The target is a cupin type-2 domain-containing protein from Deinococcus, or possibly one domain of it.

Target sequence: MNPAEVPPHPSPPAPCHARRMTQAKTYKVSRDETQHGKDSEHHLIAGYNSSMRLWHNEEPSDTADKTPRSHEYETLGYVISGQVELTVDGQTLTLSAGDSYRVPKGAEHVFRVTETLTAVEVTTPATNK

The binder is an antibody Fv, starting from: VH: QVQLQESGPGLVKPSETLSLTCTVSGHSSKYFYVHWVRQAPGKGLEWLGVIYNKGRTKYNTPFTSRLTISVDTSKNQFSLKLSSVTAADTAVYYCAYVNSNALAHWGQGTLVTVSS VL: EIVLTQSPDFQSVTPKEKVTITCRASQSIWGSVHWYQQKPDQSPKLLIKHTSYLASGIPSRFSGSGSGTDFTLTINSLEAEDAATYYCQQSYSYPRTFGQGTKLEIK

The two are predicted to dock like this:
């Protein structure tokens, strides 16, 4: 089957964005090409199993600490500058420049930015959230 | 719901200190991030400075020697003082509150006139 | 300091027309640009944040786009109440800066 022709790829049924299909062939995302997510994060490069996002100069806000969230992915983060409080597993941790952190898959958590924050995060599995 | 309101004297004499307050209601001020912006009559918006959580400040370069922004957490009030004023400091002064790095909530503004 | 230059400074427009206002930054600001509307004797109102995200309660006739140094506010099918001055503002770095403003009037 498919003797001469790749099946007419019917499914970009994949939700919107070509399933991030370009991830497999994309080796660089330039800063001018990054897109903001809904919460002001920058969506950086993504691979098959992980994706990277950046919080750049994220200002403190009263809406940042209201609702616990949980995700179907694990987050590993590193604080480049600033300060944020992470509440997870009944603990509230203050994270400053040079600190790394983890939010397990499924864990309820809250971030509260307390000083203008720049931090990079990697999620597993890959996601845009 | 969070609201901001500026207040202070409407008239200030040259060389004196302009002093304003911004009162935040509908939320605890412990974690607020208040910016000050002004607008001279018929002119554009000019950013003055910001106060961070716990009282750290950043000021726009022309104002670093004359501007003081502070917070009184016991009164949920933010203050702006601008010393050695001239007629060029006549403006509507706004305080504003950040959401997602944008100035999402603004006070109504208060006009300060610098005149003899 | 990042300078934002808007164009045009002033435009007289007819209702239902499409209006485009540009904001050019003196360096890349990574899409950290916000748009405000200010009607006479009123406080500025946030319209769009982070290039393209409409603020709560803002009509869908407003949209934003751009990247790098070049950003655009678009009003599709202008309405009379849209007569105002429009400002872009960057939050990429301190000091925060505004564009000089674009005044729209109804013809």
């Amino acid at each position: 089957m498919n003797p001469a022709e790749v099946p007419p790829h019917p499914s970009p049924p994949a939700p919107c964005h070509a399933r991030r299909m370009t991830q497999a062939k994309t080796y660089k995302v330039s800063r001018d090409e990054t897109q903001h997510g809904k919460d002001s994060e920058h969506h950086l490069i993504a691979g098959y199993n992980s994706s990277m996002r950046l919080w750049h100069n994220e200002e403190p806000s009263d809406t940042a600490d209201k609702t616990p969230r949980s995700h179907e992915y694990e987050t590993l983060g590193y604080v480049i500058s600033g300060q944020v409080e992470l509440t997870v597993d009944g603990q509230t941790l203050t994270l400053s420049a040079g600190d790394s952190y983890r939010v397990p898959k499924g864990a309820e958590h809250v971030f509260r930015v307390t000083e203008t924050l720049t931090a990079v995060e990697v999620t597993t599995p890959a996601t845009n959230k | 719901q969070v609201q901001l309101q500026e207040s202070g004297p409407g008239l200030v004499k040259p060389s004196e200190t302009l002093s304003l307050t911004c009162t935040v209601s509908g939320h605890s001020s412990k974690y607020f991030y208040v910016h000050w912006v002004r607008q001279a009559p018929g002119k554009g918006l000019e950013w003055l400075g910001v106060i961070y959580n716990k009282g750290r400040t950043k000021y726009n370069t022309p104002f670093t020697s004359r501007l003081t922004i502070s917070v009184d957490t016991s009164k949920n009030q933010f203050s702006l003082k601008l010393s050695s004023v001239t007629a060029a400091d006549t403006a509507v002064y706004y305080c504003a509150y950040v959401n997602s790095n944008a100035l999402a909530h603004w006070g109504q503004g208060t006009l300060v006139t610098v005149s003899s | 300091e990042i300078v934002l230059t808007q164009s045009p400074d002033f435009q007289s427009v007819t209702p239902k027309e499409k209006v485009t206002i540009t904001c050019r930054a003196s360096q890349s600001i990574w899409g950290s640009v916000h748009w405000y509307q200010q009607k006479p004797d009123q406080s500025p109102k946030l319209l769009i944040k982070h290039t393209s995200y409409l603020a709560s309660g803002i009509p869908s006739r407003f949209s934003g786009s751009g990247s790098g140094t070049d950003f655009t506010l678009t009003i599709n099918s202008l309405e009379a109440e849209d007569a105002a001055t429009y400002y872009c503002q960057q939050s990429y770095s301190y000091p925060r800066t505004f564009g000089q403003g674009t005044k729209l009037e109804i013809k």

The site centers on the target's acidic stretch from Glu58 to Asp65, flanked by Arg112 to Thr116 and by a patch containing His36, His42 and His56. Binder residues are marked HC (heavy chain) or LC (light chain), and unmarked residues belong to the target. Numbering is sequential along each chain, not by an antibody scheme.

All structures and binding changes here are computed, not measured. Each candidate is compared with the working design, the best one so far.

What consequence do HC Tyr31→Gln, HC Asn101→Tyr and LC Tyr94→Lys together have for binding?

Result: Predicted binding becomes weaker, so the starting design stays. Originally, HC Tyr31 lies against Arg112 and hydrogen-bonds to it, HC Asn101 bonds to the backbone of Asn57 and Glu59, and LC Tyr94 bonds to Glu59. The candidate cannot be placed reliably, and no single mutation can be blamed.

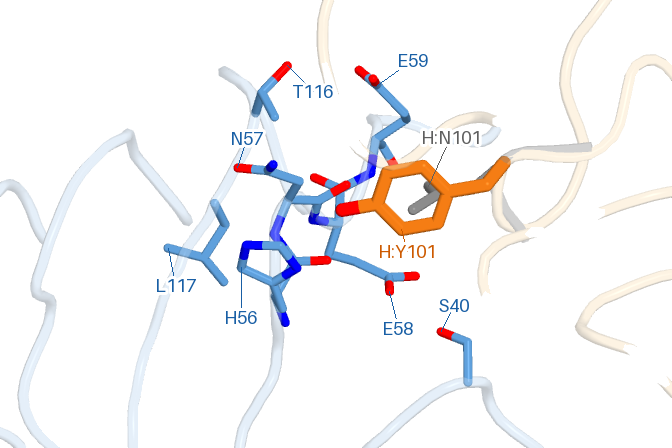
HC Asn101→Tyr is overlaid on the earlier pose near Asn57 and Glu59, with the old side chain gray, the new one orange and target residues blue. Each close-up shows one of several predicted models, with close polar atoms joined by dashes; a bond that most other predictions lack is treated as absent in the text.

Would HC Tyr33→Glu hurt the binder's grip?

Result: Yes, it is predicted to weaken binding and is dropped. In CDR-H1, the tyrosine rests against Glu59 and Pro60 and hydrogen-bonds to Glu59 and Thr116. The new pose is uncertain, but a carboxylate beside Glu59 would plausibly be repelled.

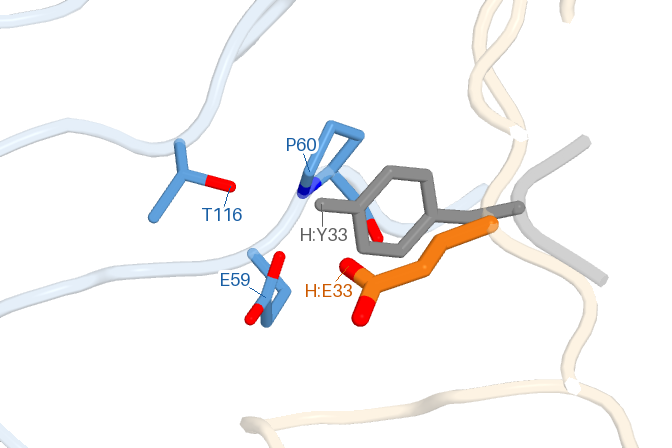
HC Tyr33→Glu is overlaid on the earlier pose beside Glu59, Pro60 and Thr116.

What happens when the binder carries LC Tyr92→Ser?

Result: Predicted binding stays level, and the working design stands. This CDR-L3 position loses its ring contact with His56 but still bonds to Asn57 through its own backbone, while LC Gly68 gains a backbone bond with Asp32. The ring appears dispensable.

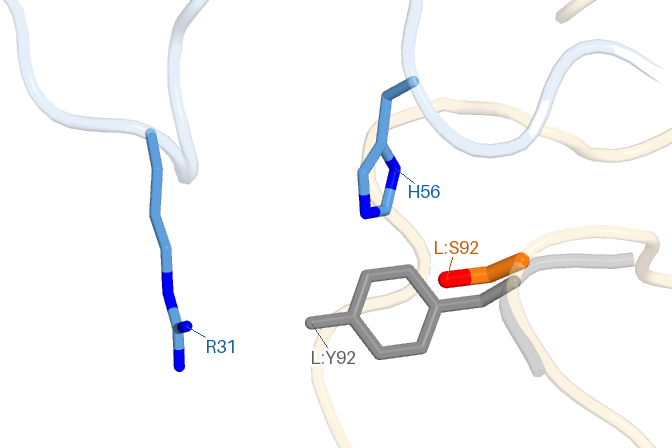
LC Tyr92→Ser is shown with Arg31 and His56.

How does HC Ser100→His look for binding?

Result: Very promising: predicted binding improves greatly, and the mutation is kept. The CDR-H3 serine only grazes Ser61. Histidine fits against Asp39 and Ser40 and hydrogen-bonds to Glu58 and the Asp39 backbone. Its polar ring probably fills space that serine cannot reach. Elsewhere, HC His35 gains a bond to Glu59, while HC Arg56 loses its salt bridge with Glu115.

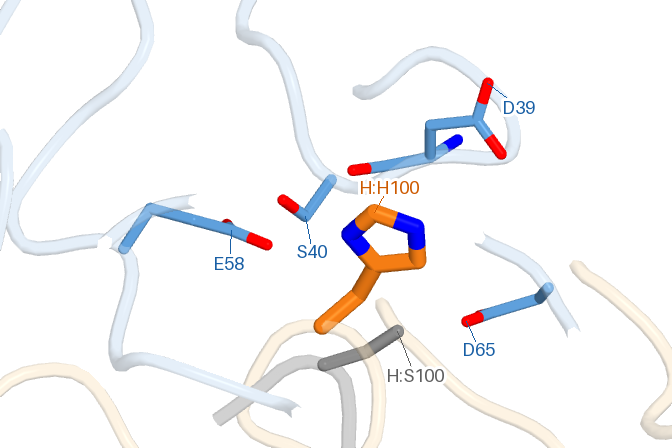
HC Ser100→His is shown with Asp39, Ser40 and Glu58.

LC Tyr94→Phe would impair recognition of the target. True?

Result: Not true; modelled recognition stays steady, and tyrosine is retained. Removing this CDR-L3 hydroxyl removes a hydrogen bond to Glu59, and HC Tyr33 also loses its bonding to Thr116. Glu59 has other partners, which may cushion the loss.

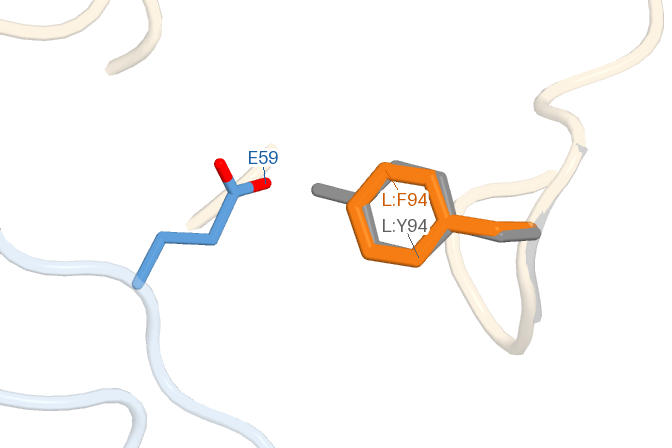
LC Tyr94→Phe is shown beside Glu59.

Does LC Gly31→Pro reduce how well the binder holds on?

Result: Yes, the predicted hold is greatly reduced, so glycine stays. This CDR-L1 residue lightly touches His36, and the proline candidate has no dependable pose. Proline restricts the backbone and lacks an amide hydrogen, so it may distort the loop that sets LC Trp30 against the target.

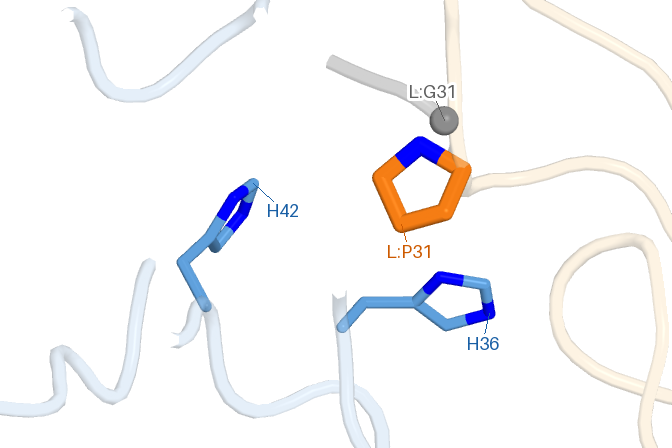
LC Gly31→Pro is shown with His36 and His42.

What consequence does HC Tyr97→Arg have for binding?

Result: Predicted binding becomes stronger, and arginine joins the working design. At the base of CDR-H3, tyrosine leans on Thr63, whereas arginine only brushes Ser61 and Asp62, and HC Ser29 takes up contact with Thr63. A positive charge may suit this acidic loop, but the direct contacts do not explain the gain.

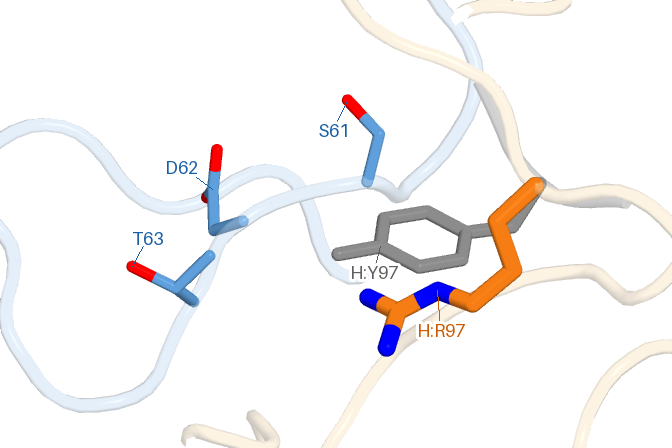
HC Tyr97→Arg is shown with Ser61, Asp62 and Thr63.

Would HC Ser29→Ala, HC Tyr33→Phe and HC Asn99→Tyr together hurt the grip?

Result: Yes, binding is expected to weaken, and none is kept. HC Ser29 touches Asp62 and Thr63 and bonds to the Asp62 backbone, all of which alanine gives up. HC Phe33 still meets Pro60 but loses Glu59 and the bond to Thr116. HC Tyr99 merely trades a glancing contact with Ser61 for one with Asp65. The missing hydroxyls may matter, though their effects are not separated.

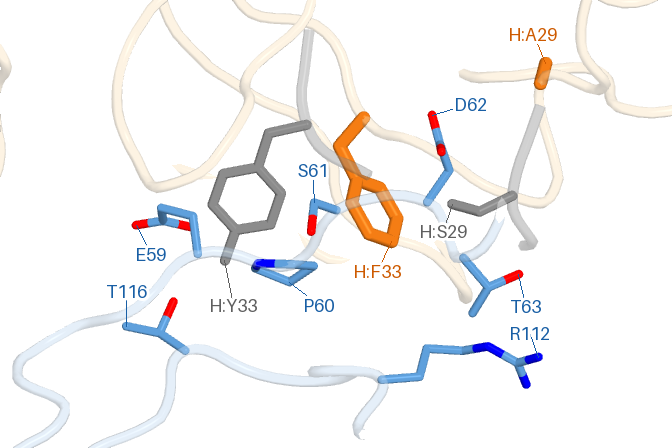
HC Tyr33→Phe and HC Ser29→Ala are shown with Glu59 through Thr63 and Thr116.

What happens when the binder carries HC Tyr33→Thr?

Result: Predicted binding stays level, so the working design keeps tyrosine. Threonine still lies against Glu59, but its shorter side chain bonds to the Pro60 backbone instead of Thr116. This looks like an even exchange of polar contacts.

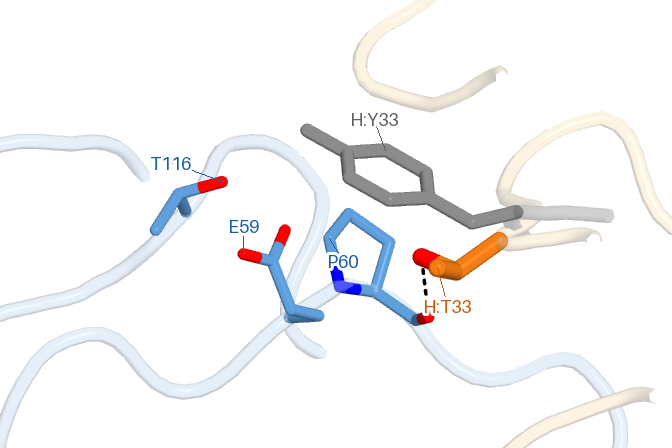
HC Tyr33→Thr is shown with Glu59, Pro60 and Thr116.

How does HC His100→Arg look for binding?

Result: Poor; computed binding deteriorates, and histidine stays. Arginine forms salt bridges with Asp39 and Glu58, yet loses histidine's bond to the Asp39 backbone and its close fit against Ser40 and Glu58. It also approaches the like-charged Arg69. Shape seems to count for more here than simply pairing opposite charges.

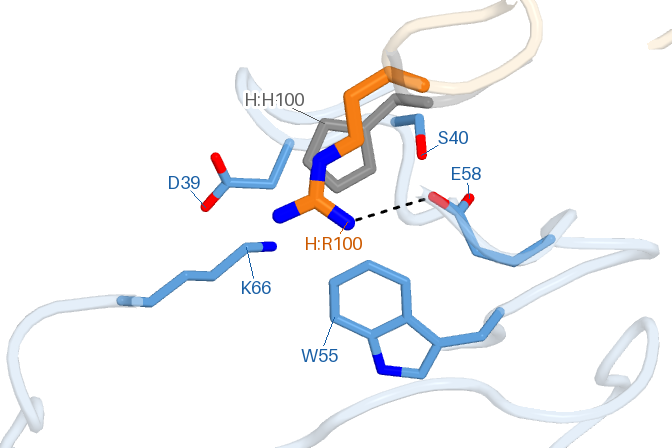
HC His100→Arg is shown with Asp39, Ser40 and Glu58.

LC Tyr92→Arg would impair recognition. True?

Result: Not true; predicted recognition holds steady, and the working design is unchanged. Here tyrosine bonds to Arg31 and rests on His56, while arginine only skims His56 and Asn57. LC Trp30 loses its packing against His42 and Leu54 but bonds to Asp32, and HC Arg97 gains a salt bridge with Asp62. These shifts may cancel.

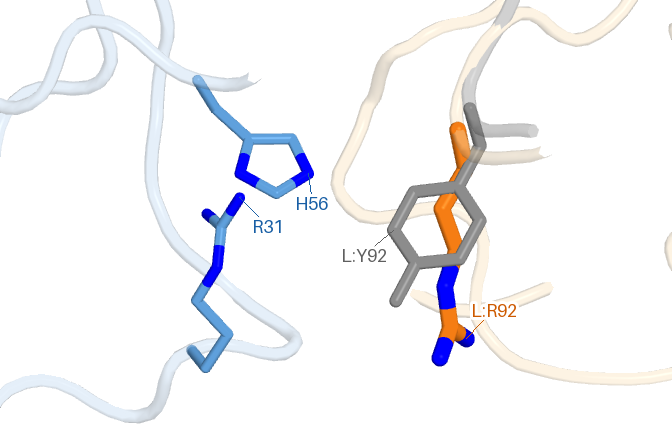
LC Tyr92→Arg is shown with Arg31 and His56.

Do HC His100→Gly, LC Thr51→Ala and LC Tyr94→Phe together reduce the binder's hold?

Result: Yes, the predicted hold falls sharply, and the candidate is set aside. Glycine surrenders histidine's contacts with Asp39 and Glu58 and scarcely reaches Ser40. LC Phe94 again cannot bond to Glu59, and LC position 51 makes no lasting contact either way. Since LC Tyr94→Phe alone is neutral in an earlier working design, losing histidine is the likeliest cause, although this candidate does not isolate it.

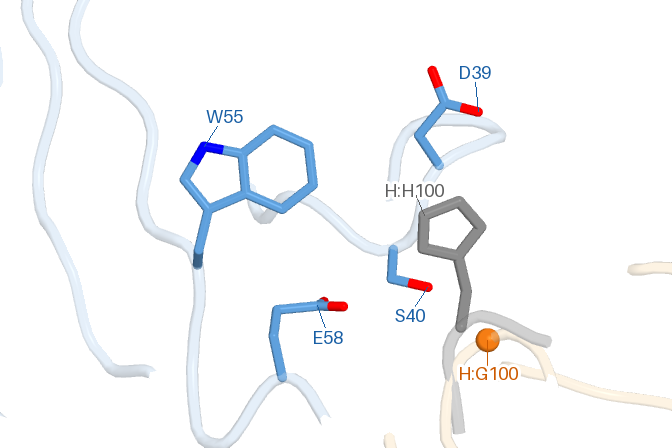
HC His100→Gly is shown with Asp39, Ser40 and Glu58.

What consequence do HC Tyr33→Thr, HC Tyr52→Gln and HC Arg97→Tyr together have?

Result: Predicted binding becomes stronger, and all three are carried forward. HC Thr33 gives up Thr116 but bonds to the Pro60 backbone through both its side chain and main chain. In CDR-H2, HC Gln52 keeps the former tyrosine's contact with Pro60 and bonds to Glu59 and Thr116 in place of the Thr114 backbone. HC Tyr97 bonds to the backbone of Asp62, a residue that arginine only brushes.

Nearby, HC Gly26 and HC Ser28 gain backbone-to-backbone bonds with Ala64 and Asp62, respectively. Smaller side chains at HC positions 33 and 52 may let CDR-H1 settle along the target loop, but the gain belongs to the combination.

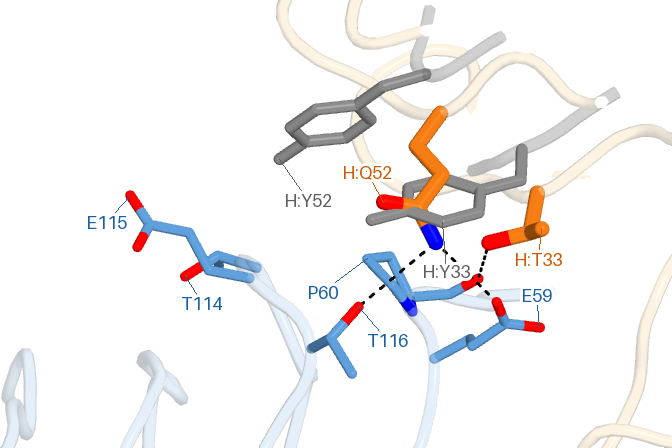
HC Tyr33→Thr and HC Tyr52→Gln are shown with Glu59, Pro60, Thr114 and Thr116.

Would HC Gln52→Lys hurt the grip?

Result: No, binding is expected to hold steady, and glutamine remains. Lysine keeps the bond to Thr116, shifts its packing from Pro60 to Glu59 and forms a salt bridge there. Either flexible hydrogen-bond donor seems to serve, perhaps because stripping water from a charge offsets the benefit of pairing it.

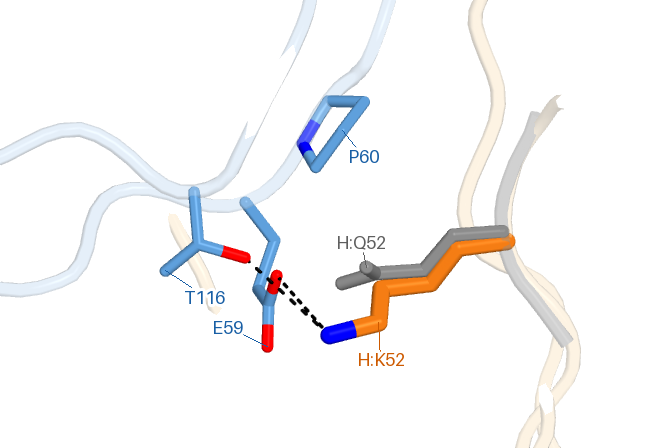
HC Gln52→Lys is shown with Glu59, Pro60 and Thr116.

What happens when the binder carries HC His35→Gly, HC Tyr97→Trp and LC Gly31→Asn?

Result: Predicted binding deteriorates, and none is kept. HC Gly35 loses histidine's faint contact with Glu59, and HC Trp97 bonds to Ser61 instead of the Asp62 backbone. LC Asn31 presses against His36 without glycine's backbone bond to it. The backbone bonds from HC Gly26 and HC Ser28 also vanish, which may explain the decline without identifying the mutation responsible.

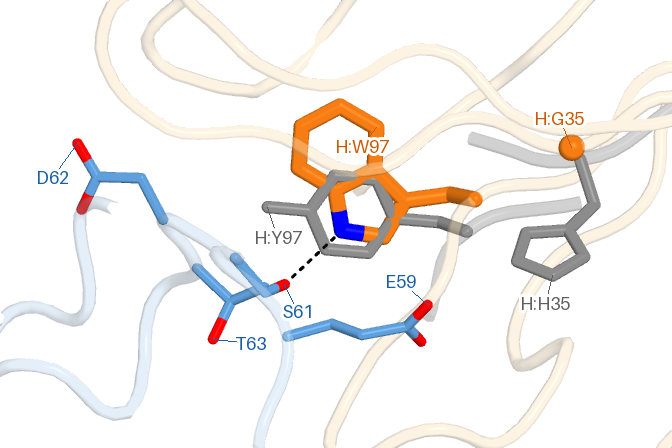
HC Tyr97→Trp and HC His35→Gly are shown with Glu59, Ser61 and Asp62.

How does HC Thr33→Tyr look for binding?

Result: Poor; modelled binding deteriorates, so threonine stays. Tyrosine regains Thr116 but gives up the bonds to the Pro60 backbone, and HC Gly26 and HC Ser28 lose their backbone pairing. Threonine and tyrosine are about equal alongside HC Tyr52 and HC Arg97, yet threonine is favored alongside HC Gln52 and HC Tyr97. Its value apparently depends on the surrounding residues.

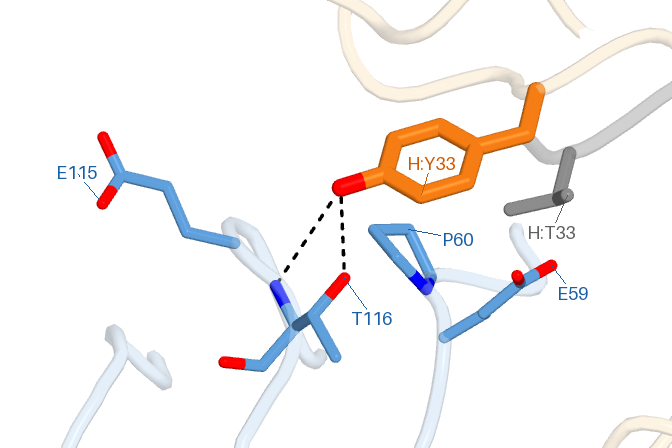
HC Thr33→Tyr is shown with Glu59, Pro60 and Thr116.

HC His27→Phe would impair recognition. True?

Result: Not true; predicted recognition stays steady, and histidine is retained. Either ring at this CDR-H1 position only skirts Asp62, Thr63 and Ala64, which suggests that neither contributes much.

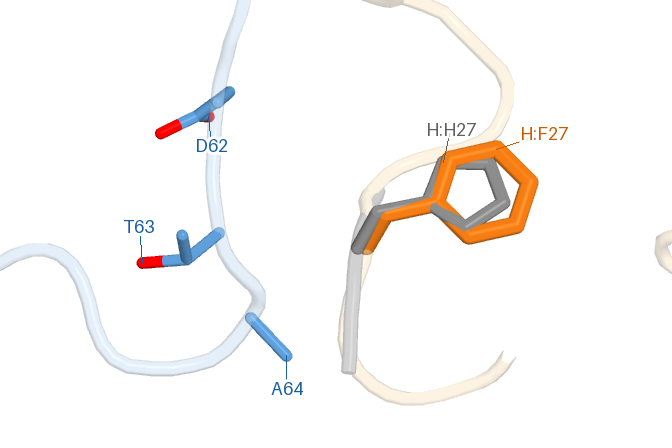
HC His27→Phe is shown with Asp62, Thr63 and Ala64.

The best design overall differs from the start by HC Tyr33→Thr, HC Tyr52→Gln and HC Ser100→His. It is predicted to bind far better, and its interface is modelled with confidence.

Its sequence is: VH: QVQLQESGPGLVKPSETLSLTCTVSGHSSKYFTVHWVRQAPGKGLEWLGVIQNKGRTKYNTPFTSRLTISVDTSKNQFSLKLSSVTAADTAVYYCAYVNHNALAHWGQGTLVTVSS VL: EIVLTQSPDFQSVTPKEKVTITCRASQSIWGSVHWYQQKPDQSPKLLIKHTSYLASGIPSRFSGSGSGTDFTLTINSLEAEDAATYYCQQSYSYPRTFGQGTKLEIK

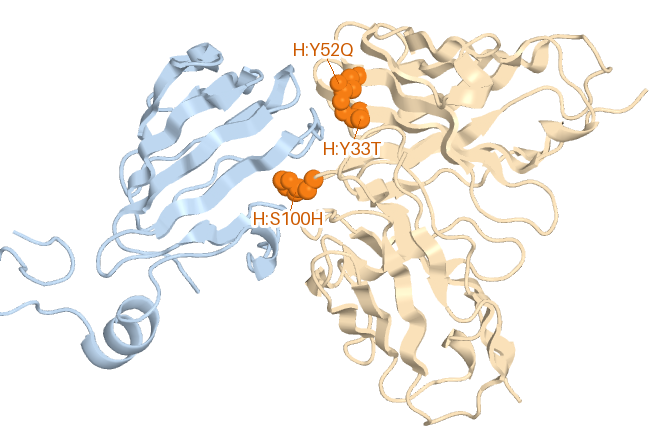
The whole final complex shows the target in pale blue and the binder in pale orange, with side chains that differ from the start as orange spheres.

What, then, does this target want? Most clearly, the predictions favor histidine at HC position 100, a polar ring that fits against Asp39 and Glu58 and bonds to both. They also favor a small hydroxyl side chain, threonine, at HC position 33, together with a flexible donor, glutamine or lysine, at HC position 52. With these and HC Tyr97 in place, CDR-H1 pairs its backbone with Pro60, Asp62 and Ala64.

The modelled interface also rests on HC Asn101 and LC Arg96 around Glu59, and on the aromatic LC Trp30 against His42, Leu54 and His56, though none is varied alone. Glycine is the favored choice at LC position 31. HC position 27 and LC positions 92 and 94 tolerate the single substitutions tried.

The predictions argue against glutamate at HC position 33, proline at LC position 31, and arginine or a very small residue at HC position 100. Although the site is acidic, they reward a close fit and hydrogen bonds to the target's backbone more consistently than added salt bridges.